The target is a bacterial integron gene cassette protein.

Target sequence: MITKIKAPVSVISVYDHKKRVFRPSAVIWEGRRYKIVKLGYHHAFRTGKTFFHVFSAASETVYFKLVLNTDNLSWEVEEISDGQAD

Starting minibinder: MSAKQRFLKLAVDKVLKGKDFALELVHIGGERVLTLYDENGNILDRVDLSKLSEEDREELYSYVAAVIFSPGDLDVEYDKNDNIIKITRKPR

This is the structural model for those sequences.
Amino acid sequence: MITKIKAPVSVISVYDHKKRVFRPSAVIWEGRRYKIVKLGYHHAFRTGKTFFHVFSAASETVYFKLVLNTDNLSWEVEEISDGQAD
Amino acid sequence: MSAKQRFLKLAVDKVLKGKDFALELVHIGGERVLTLYDENGNILDRVDLSKLSEEDREELYSYVAAVIFSPGDLDVEYDKNDNIIKITRKPR
Repeated sequence: MITKIKAPVSVISVYDHKKRVFRPSAVIWEGRRYKIVKLGYHHAFRTGKTFFHVFSAASETVYFKLVLNTDNLSWEVEEISDGQAD
Repeated sequence: MSAKQRFLKLAVDKVLKGKDFALELVHIGGERVLTLYDENGNILDRVDLSKLSEEDREELYSYVAAVIFSPGDLDVEYDKNDNIIKITRKPR
């Protein structure tokens, strides 16, 4: 069960001073808060003048593919997987 | 002191003191509220982005991005009234 969507999402993200990295720490999706316990793939890309950051982020129950727009600090979710079969 | 300056000073202070911080952009009924959390998860500041001028909003986004995404040491310029007038990162 992998759902591909493109929807606004609220993300609590942390600046880790020691590593000097900015990363998602929790996702608020459909009224529920999902604490991120594992980060996977992270990359940045540019479309025009806008930088985007893509994070693969997993809570204990749900996987998210998150995209941050650095021009306005807004987040979207592109994929959600709940760990269920297919 | 403006909402932009208040927010930026708090975020910059965390970085300069070697502390973590967290950000949350919340969408509430067409309003967008940017929340700054300290290293323990306590709220330090909230800014209603809908109440900022376009200029202040764009500067806030630009300066916050410089704080969190650019590599290098933080370089902050202040005017005589202790307002932040420029934030950059020096390459290592």

All structures and effects described here come from computation, not experiment.

## Trial 1

The first substitution was Tyr63 to Phe, in the binder's second helix, where the tyrosine had no stable contact with the target. Predicted binding was flat, and the starting design remained the current lead. Phenylalanine made no stable contact either, so the hydroxyl was probably dispensable.

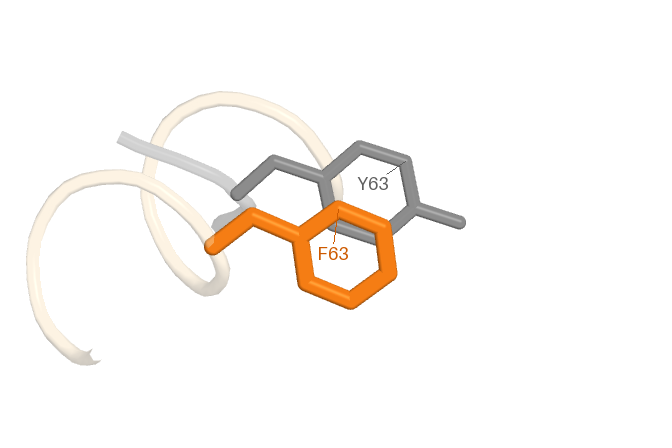
Tyr63 to Phe, with the old side chain gray and the new one orange; target residues, blue in the close-ups, are too distant to appear here. Throughout, dashed lines are the polar contacts of just the one model drawn; the text follows the consensus of the predictions, so the two can differ.

## Trial 2

This trial combined Phe21 to Gly, Ala22 to Leu and Leu34 to Arg. In the binder's first strand, Phe21 lay against the target's Tyr15 and paired with its backbone, while Ala22 touched its Val14. Leu34, in the second strand, grazed the target's Leu73.

The variant was predicted to bind far less tightly than the current lead. The pose shifted: Gly21 only brushed the target's Tyr15 and His17, Leu22 met its Val14 and Asp16, and Arg34 had no stable partner. Trading a ring for flexible glycine may have loosened the strand, though the substitutions cannot be separated.

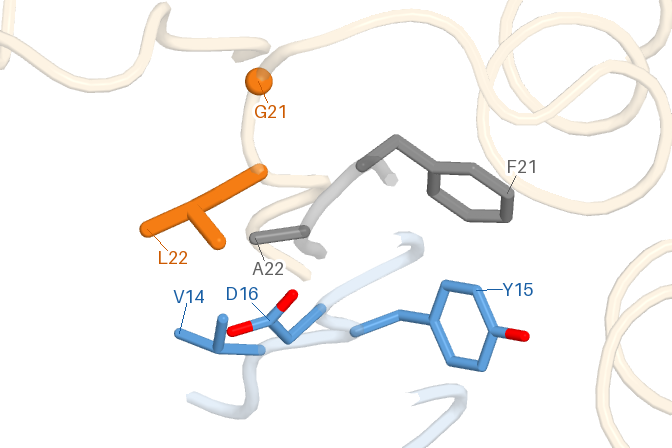
Ala22 to Leu and Phe21 to Gly near the target's Val14, Tyr15 and Asp16, with the old binder superposed on the new pose.

## Trial 3

Next came Phe21 to Ile, Phe69 to Leu and Arg92 to Ser. Phe21 rested on the target's Tyr15, and Phe69, in the second helix, sat among its Phe22, His53, Leu68 and Thr70. The terminal Arg92 had no lasting contact.

The result was a much looser predicted binder. Ile21 kept the backbone pairing but no longer packed against Tyr15, Leu69 lost His53, and Ser92 skimmed the target's Arg20. Smaller aliphatic side chains may cover these surfaces less well than rings.

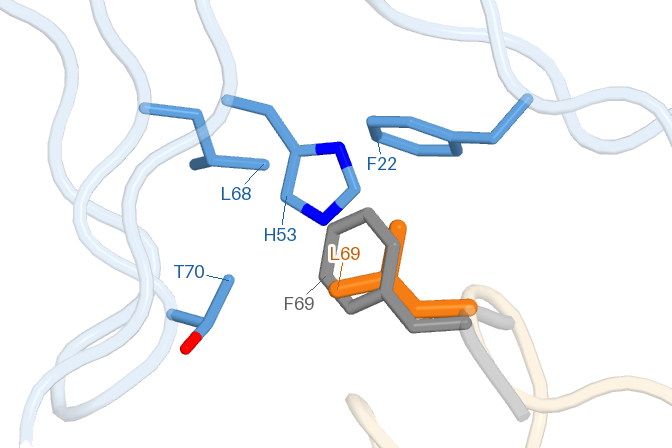
Phe69 to Leu among the target's Phe22, His53, Leu68 and Thr70.

## Trial 4

Glu24 to Asp shortened a first-strand side chain that leaned on the target's Ile12. Computed binding went down. Asp24 only grazed the target's Val11 and Ile12. The charge was unchanged, so glutamate's extra methylene probably supplied useful nonpolar contact.

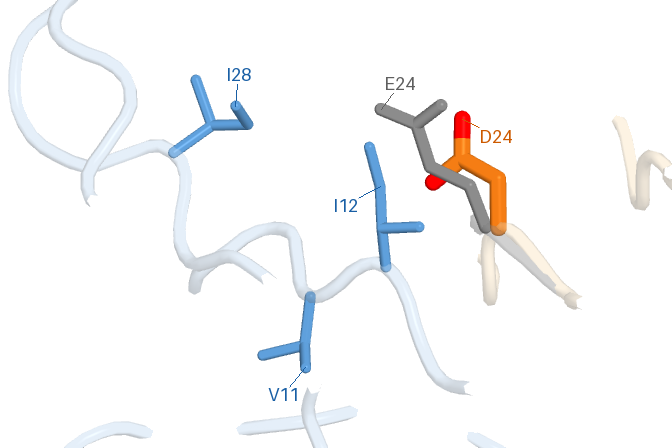
Glu24 to Asp beside the target's Val11, Ile12 and Ile28.

## Trial 5

Phe21 to Tyr was paired with Leu23 to Gly. Phe21 contacted the target's Tyr15, while Leu23 paired with the backbone of its Ser13 and touched its Phe22.

This binder was predicted to engage far more weakly, and it could not be placed reliably on the target. Glycine removes packing and favors strands poorly, a plausible cause, but the added hydroxyl cannot be excluded.

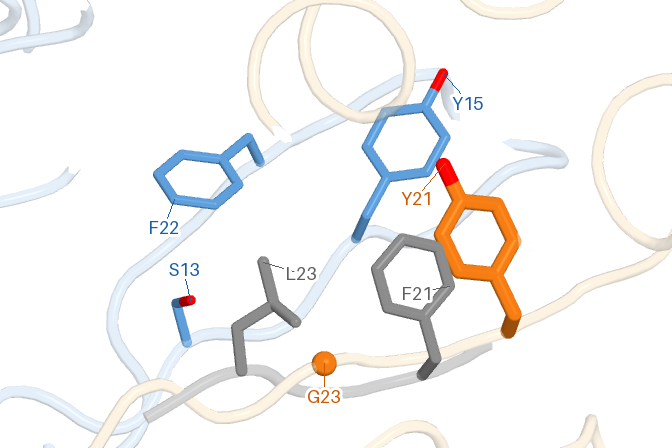
Leu23 to Gly and Phe21 to Tyr, with the target's Ser13, Tyr15 and Phe22.

## Trial 6

Ala22 to Ile and His27 to Asp both altered the first strand. Ala22 touched the target's Val14, and His27 brushed its Ser10.

Together they gave a tighter predicted binder, which became the current lead. The strand slid along the target, so that the binder's Phe21 paired with His17 instead of Tyr15. Ile22 lay against the target's Asp16, and the backbone of Asp27 hydrogen-bonded to its Ser10 and Val11. Extended strand pairing may explain the gain, though neither substitution was tested alone.

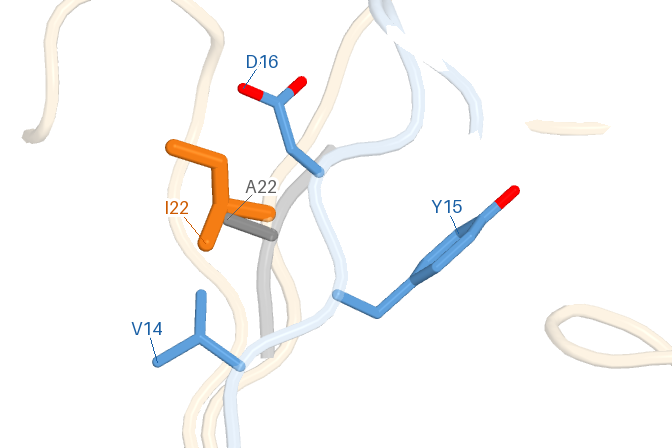
Ala22 to Ile near the target's Val14, Tyr15 and Asp16, with the old binder superposed on the new pose.

## Trial 7

The substitutions were Asp20 to Tyr, Phe21 to Thr and Leu25 to Asn. Asp20, in a loop, touched the target's Lys18, and Phe21 lay against its Tyr15 and His17. Leu25 paired with the target's Ser13 and contacted its Leu73.

Predicted binding fell sharply, and no trustworthy pose emerged. Small polar side chains at 21 and 25 may have stripped too much packing from the strand.

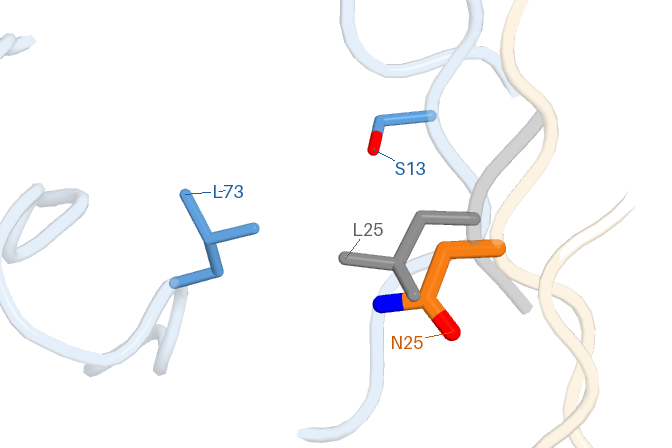
Leu25 to Asn near the target's Ser13 and Leu73, with the variant superposed on the earlier pose.

## Trial 8

This trial brought Lys19 to Gln, Ile22 to Ser and Asp27 to Phe. Lys19 grazed the target's His17, Ile22 touched its Asp16, and Asp27 bonded through its backbone to Ser10 and Val11.

The variant was modelled to bind about as tightly as the current lead, which stayed. Gln19 and Ser22 made only glancing contacts. Phe27 lost the Ser10 bond, kept the Val11 pairing and reached the target's Leu73, so gains and losses may have cancelled.

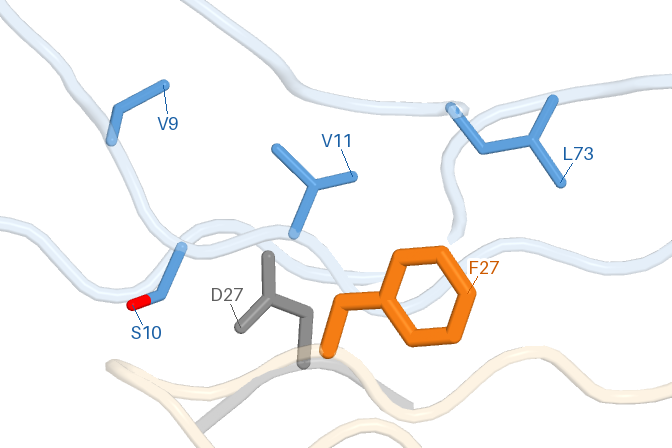
Asp27 to Phe with the target's Val9, Ser10, Val11 and Leu73.

## Trial 9

Asp20 to Tyr returned, with Phe69 to Asp. Asp20 touched the target's Lys18, and Phe69 occupied the patch formed by its Phe22, His53, Leu68 and Thr70.

The predicted outcome was a far looser binder. Tyr20 still met Lys18, but Asp69 exchanged the ring's packing for a hydrogen bond to His53. That was probably poor compensation for placing a charge on a largely hydrophobic surface.

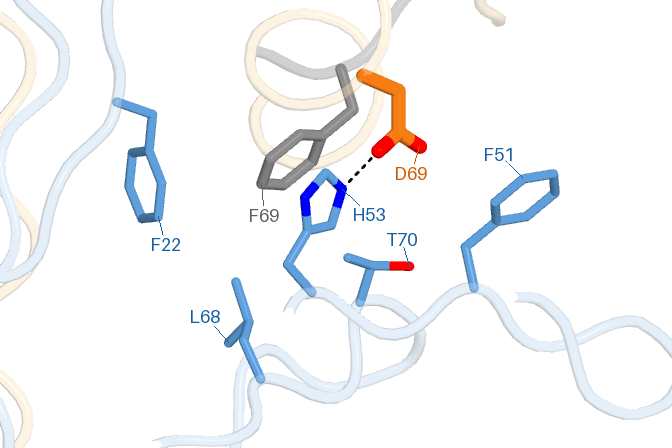
Phe69 to Asp with the target's Phe22, Phe51, His53, Leu68 and Thr70.

## Trial 10

Leu23 to Ile, Tyr61 to Asn and Phe69 to Glu came together. Leu23 now paired with and leaned on the target's Tyr15. Tyr61, in the second helix, touched the target's Asn72 and Leu73, and Phe69 covered its hydrophobic patch.

Computed binding dropped steeply. Ile23 kept only the backbone pairing, Asn61 retained its neighbors, and Glu69 merely skimmed the target's Phe51, His53 and Thr70. Losing the ring at 69 was again a likely contributor.

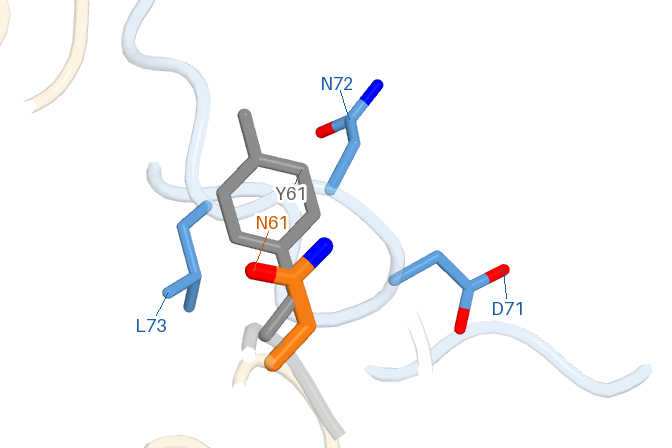
Tyr61 to Asn beside the target's Asp71, Asn72 and Leu73.

## Trial 11

Val26 to Arg, Asp27 to Pro and Ile28 to Met changed consecutive strand residues. The binder's Val26 and Ile28 lay against the target's Ile12, the latter also meeting the target's own Ile28. Asp27 bonded to the target's Ser10 and Val11.

This binder was predicted to hold less tightly than the current lead. The pose shifted, leaving Arg26 and Met28 with marginal contacts and Pro27 against the target's Pro8, Val9 and Ser10. Proline has no backbone amide hydrogen, which may have cut the strand pairing short.

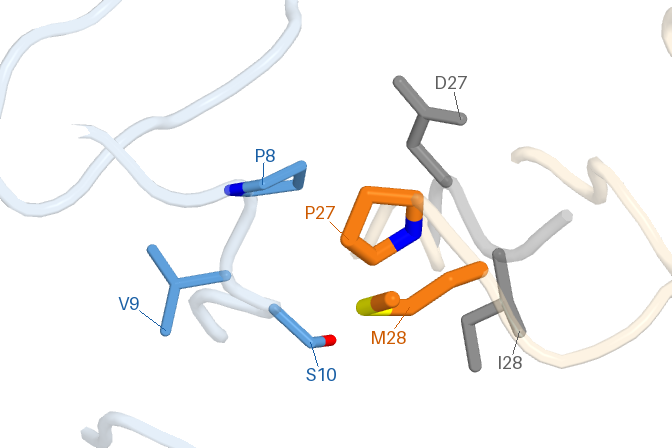
Asp27 to Pro and Ile28 to Met near the target's Pro8, Val9 and Ser10, with the old binder superposed on the new pose.

## Trial 12

Next were Asp20 to Ser, Leu25 to Arg and Val26 to Ile. Asp20 touched the target's Lys18, Leu25 met its Ser13 and Leu73, and Val26 rested on its Ile12.

The combination produced a tighter predicted binder and became the current lead. The strand slid back, restoring the pairing of the binder's Phe21 with Tyr15. Ser20 hydrogen-bonded to the target's backbone at Tyr15 and His17, while Ile26 made only slight contact. Arg25 paired with the target's Val11, bonded to its backbone at Asn72 and Leu73, and lay along Ser74 and Trp75. Arginine's long stem and hydrogen-donating tip suit such a site, although the credit belongs to the set.

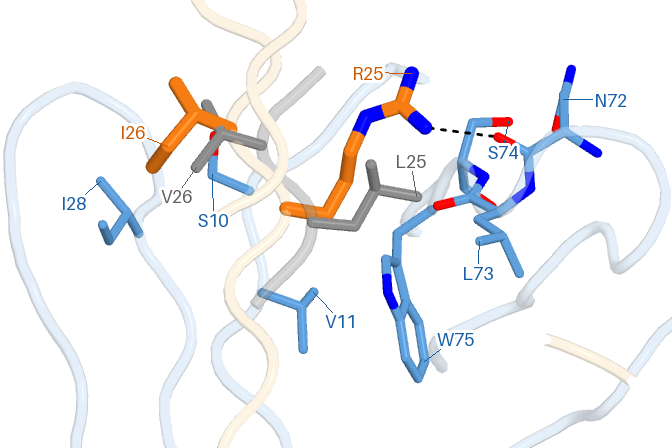
Leu25 to Arg and Val26 to Ile near the target's Ser10, Val11 and Asn72 through Trp75, with the old binder superposed on the new pose.

## Trial 13

Glu58 to Ile replaced a second-helix residue that grazed the target's Asp71. Predicted binding was essentially unchanged, and the current lead stood. Ile58 had no stable contact, suggesting a peripheral position.

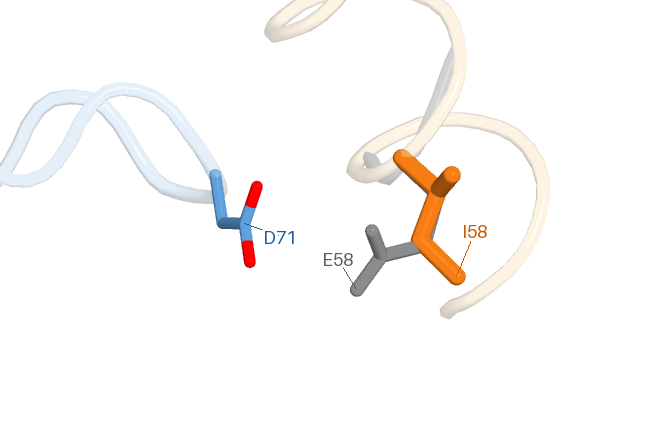
Glu58 to Ile near the target's Asp71.

## Trial 14

Asp27 to Ile was combined with Leu34 to Glu. Asp27 bonded through its backbone to the target's Ser10, and Leu34 brushed its Leu73.

The variant was expected to bind much less tightly. Ile27 kept the bond and added contact with the target's Pro8 and Val9, while Glu34 had no stable partner. The binder's Arg25 lost its packing against Ser74 and Trp75. As in trial 2, a charge at 34 may have disturbed the binder's own fold, though the contacts cannot establish this.

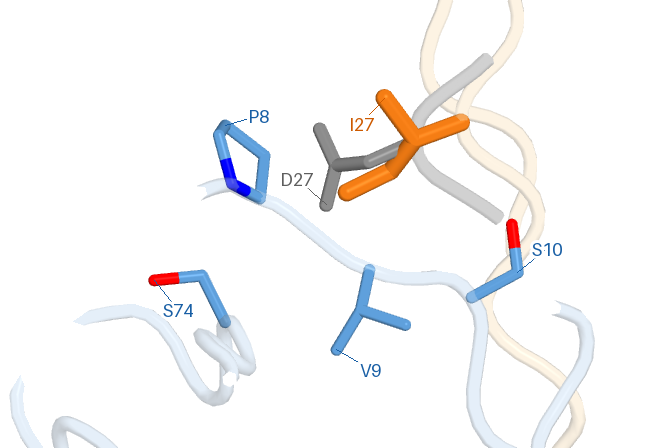
Asp27 to Ile with the target's Pro8, Val9, Ser10 and Ser74.

## Trial 15

This trial joined Arg25 to Gly, Glu58 to Arg and Gly72 to Ser. Arg25 engaged the target's Val11 and Asn72 through Trp75, Glu58 skimmed its Asp71, and Gly72, in a loop, skimmed its Arg20.

The result was a far looser predicted binder. Gly25 kept only the Val11 pairing, Arg58 had no lasting contact, and Ser72 still grazed Arg20. The binder's Arg32 took over the bonds to the target's Asn72 and Leu73, so lost packing and a floppier strand at 25 are plausible causes.

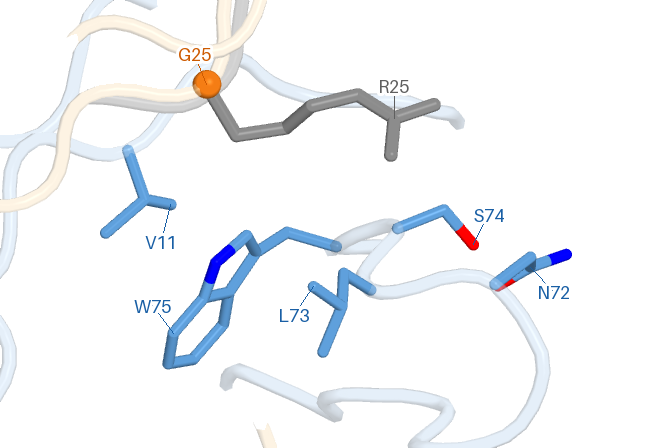
Arg25 to Gly with the target's Val11 and Asn72 through Trp75.

## Trial 16

Tyr61 to Leu removed a ring that touched the target's Asp71, Asn72 and Leu73. Computed binding held level, leaving the current lead in place. Leu61 still met Asn72 and Leu73, so aromaticity appeared unnecessary here.

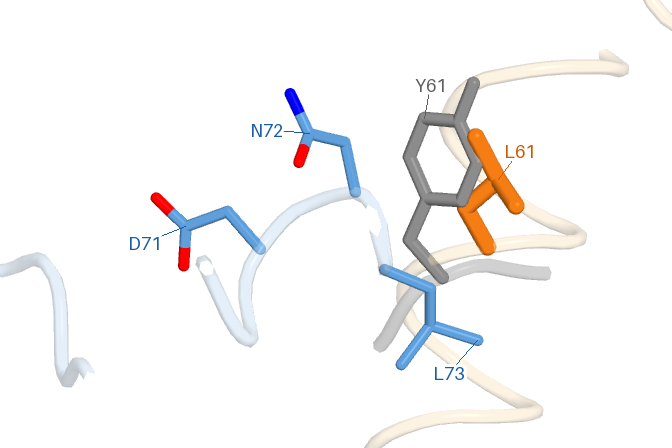
Tyr61 to Leu beside the target's Asp71, Asn72 and Leu73.

## Trial 17

Glu58 to Asn came with Asp73 to Asn. Glu58 brushed the target's Asp71, and Asp73, in a binder loop, formed a salt bridge with the target's Arg20.

The variant was predicted to bind about as tightly as the current lead and was not carried forward. Neither asparagine made stable contact. The bridge apparently contributed little, perhaps because water competes for such charges.

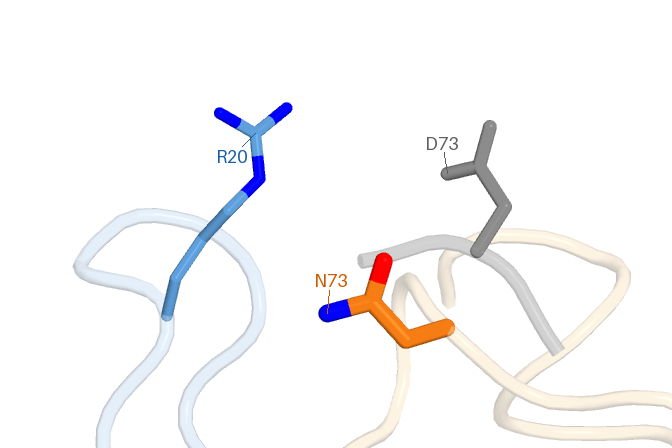
Asp73 to Asn near the target's Arg20.

## Trial 18

Pro71 to Gly altered the loop after the second helix, where the proline had no stable target contact. The resulting binder was predicted to be tighter and became the current lead. The backbone of Gly71 hydrogen-bonded to the target's Arg20, and that of Gly72 to its Tyr15, although the binder's Phe69 lost Thr70. Removing proline's constraint probably let the loop settle against the target.

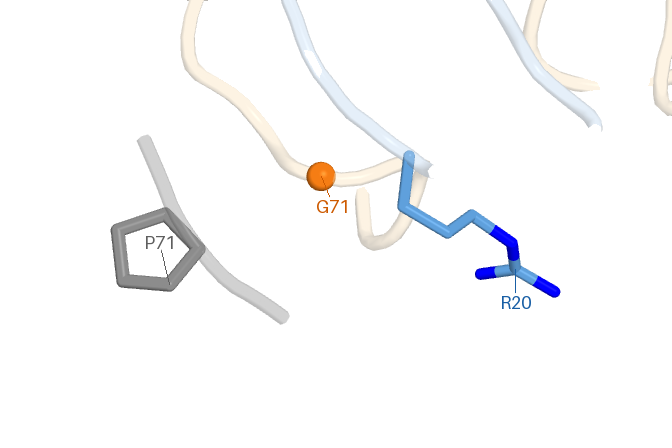
Pro71 to Gly near the target's Arg20, with the old binder superposed on the new pose.

## The final design

The best design carried Asp20 to Ser, Ala22 to Ile, Leu25 to Arg, Val26 to Ile, His27 to Asp and Pro71 to Gly. Its predicted binding was far stronger than at the start, with a confidently modelled interface.

Final sequence: MSAKQRFLKLAVDKVLKGKSFILERIDIGGERVLTLYDENGNILDRVDLSKLSEEDREELYSYVAAVIFSGGDLDVEYDKNDNIIKITRKPR

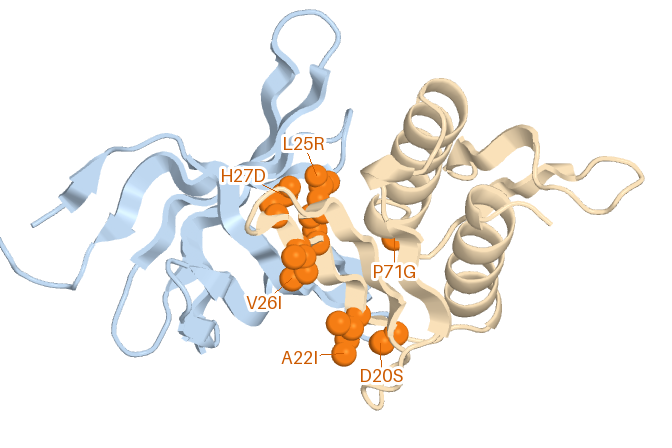
The final complex, with the target pale blue, the binder pale orange and the substituted side chains as orange spheres.

## What the target wants

The predictions favored a binder strand, spanning positions 21 to 27, running along the target's Ser10 through Tyr15. They favored phenylalanine at 21 against the target's Tyr15, glutamate over aspartate at 24 against its Ile12, and arginine at 25 reaching its Asn72 through Trp75, with serine at 20 bonding to the target's backbone.

From the second helix, the favored arrangement put hydrophobic side chains at 64 and 68 against the target's Leu73 and Phe22, and phenylalanine at 69 on its Phe22, His53 and Leu68. Tyrosine or leucine served at 61, and glycine beat proline at 71. Positions 58 and 63 and the salt bridge from 73 seemed to matter little.

The predictions disfavored glycine or proline in the pairing strand, a charge at 34, and any tested replacement of Phe21 or Phe69, although all these warnings rest on combined substitutions.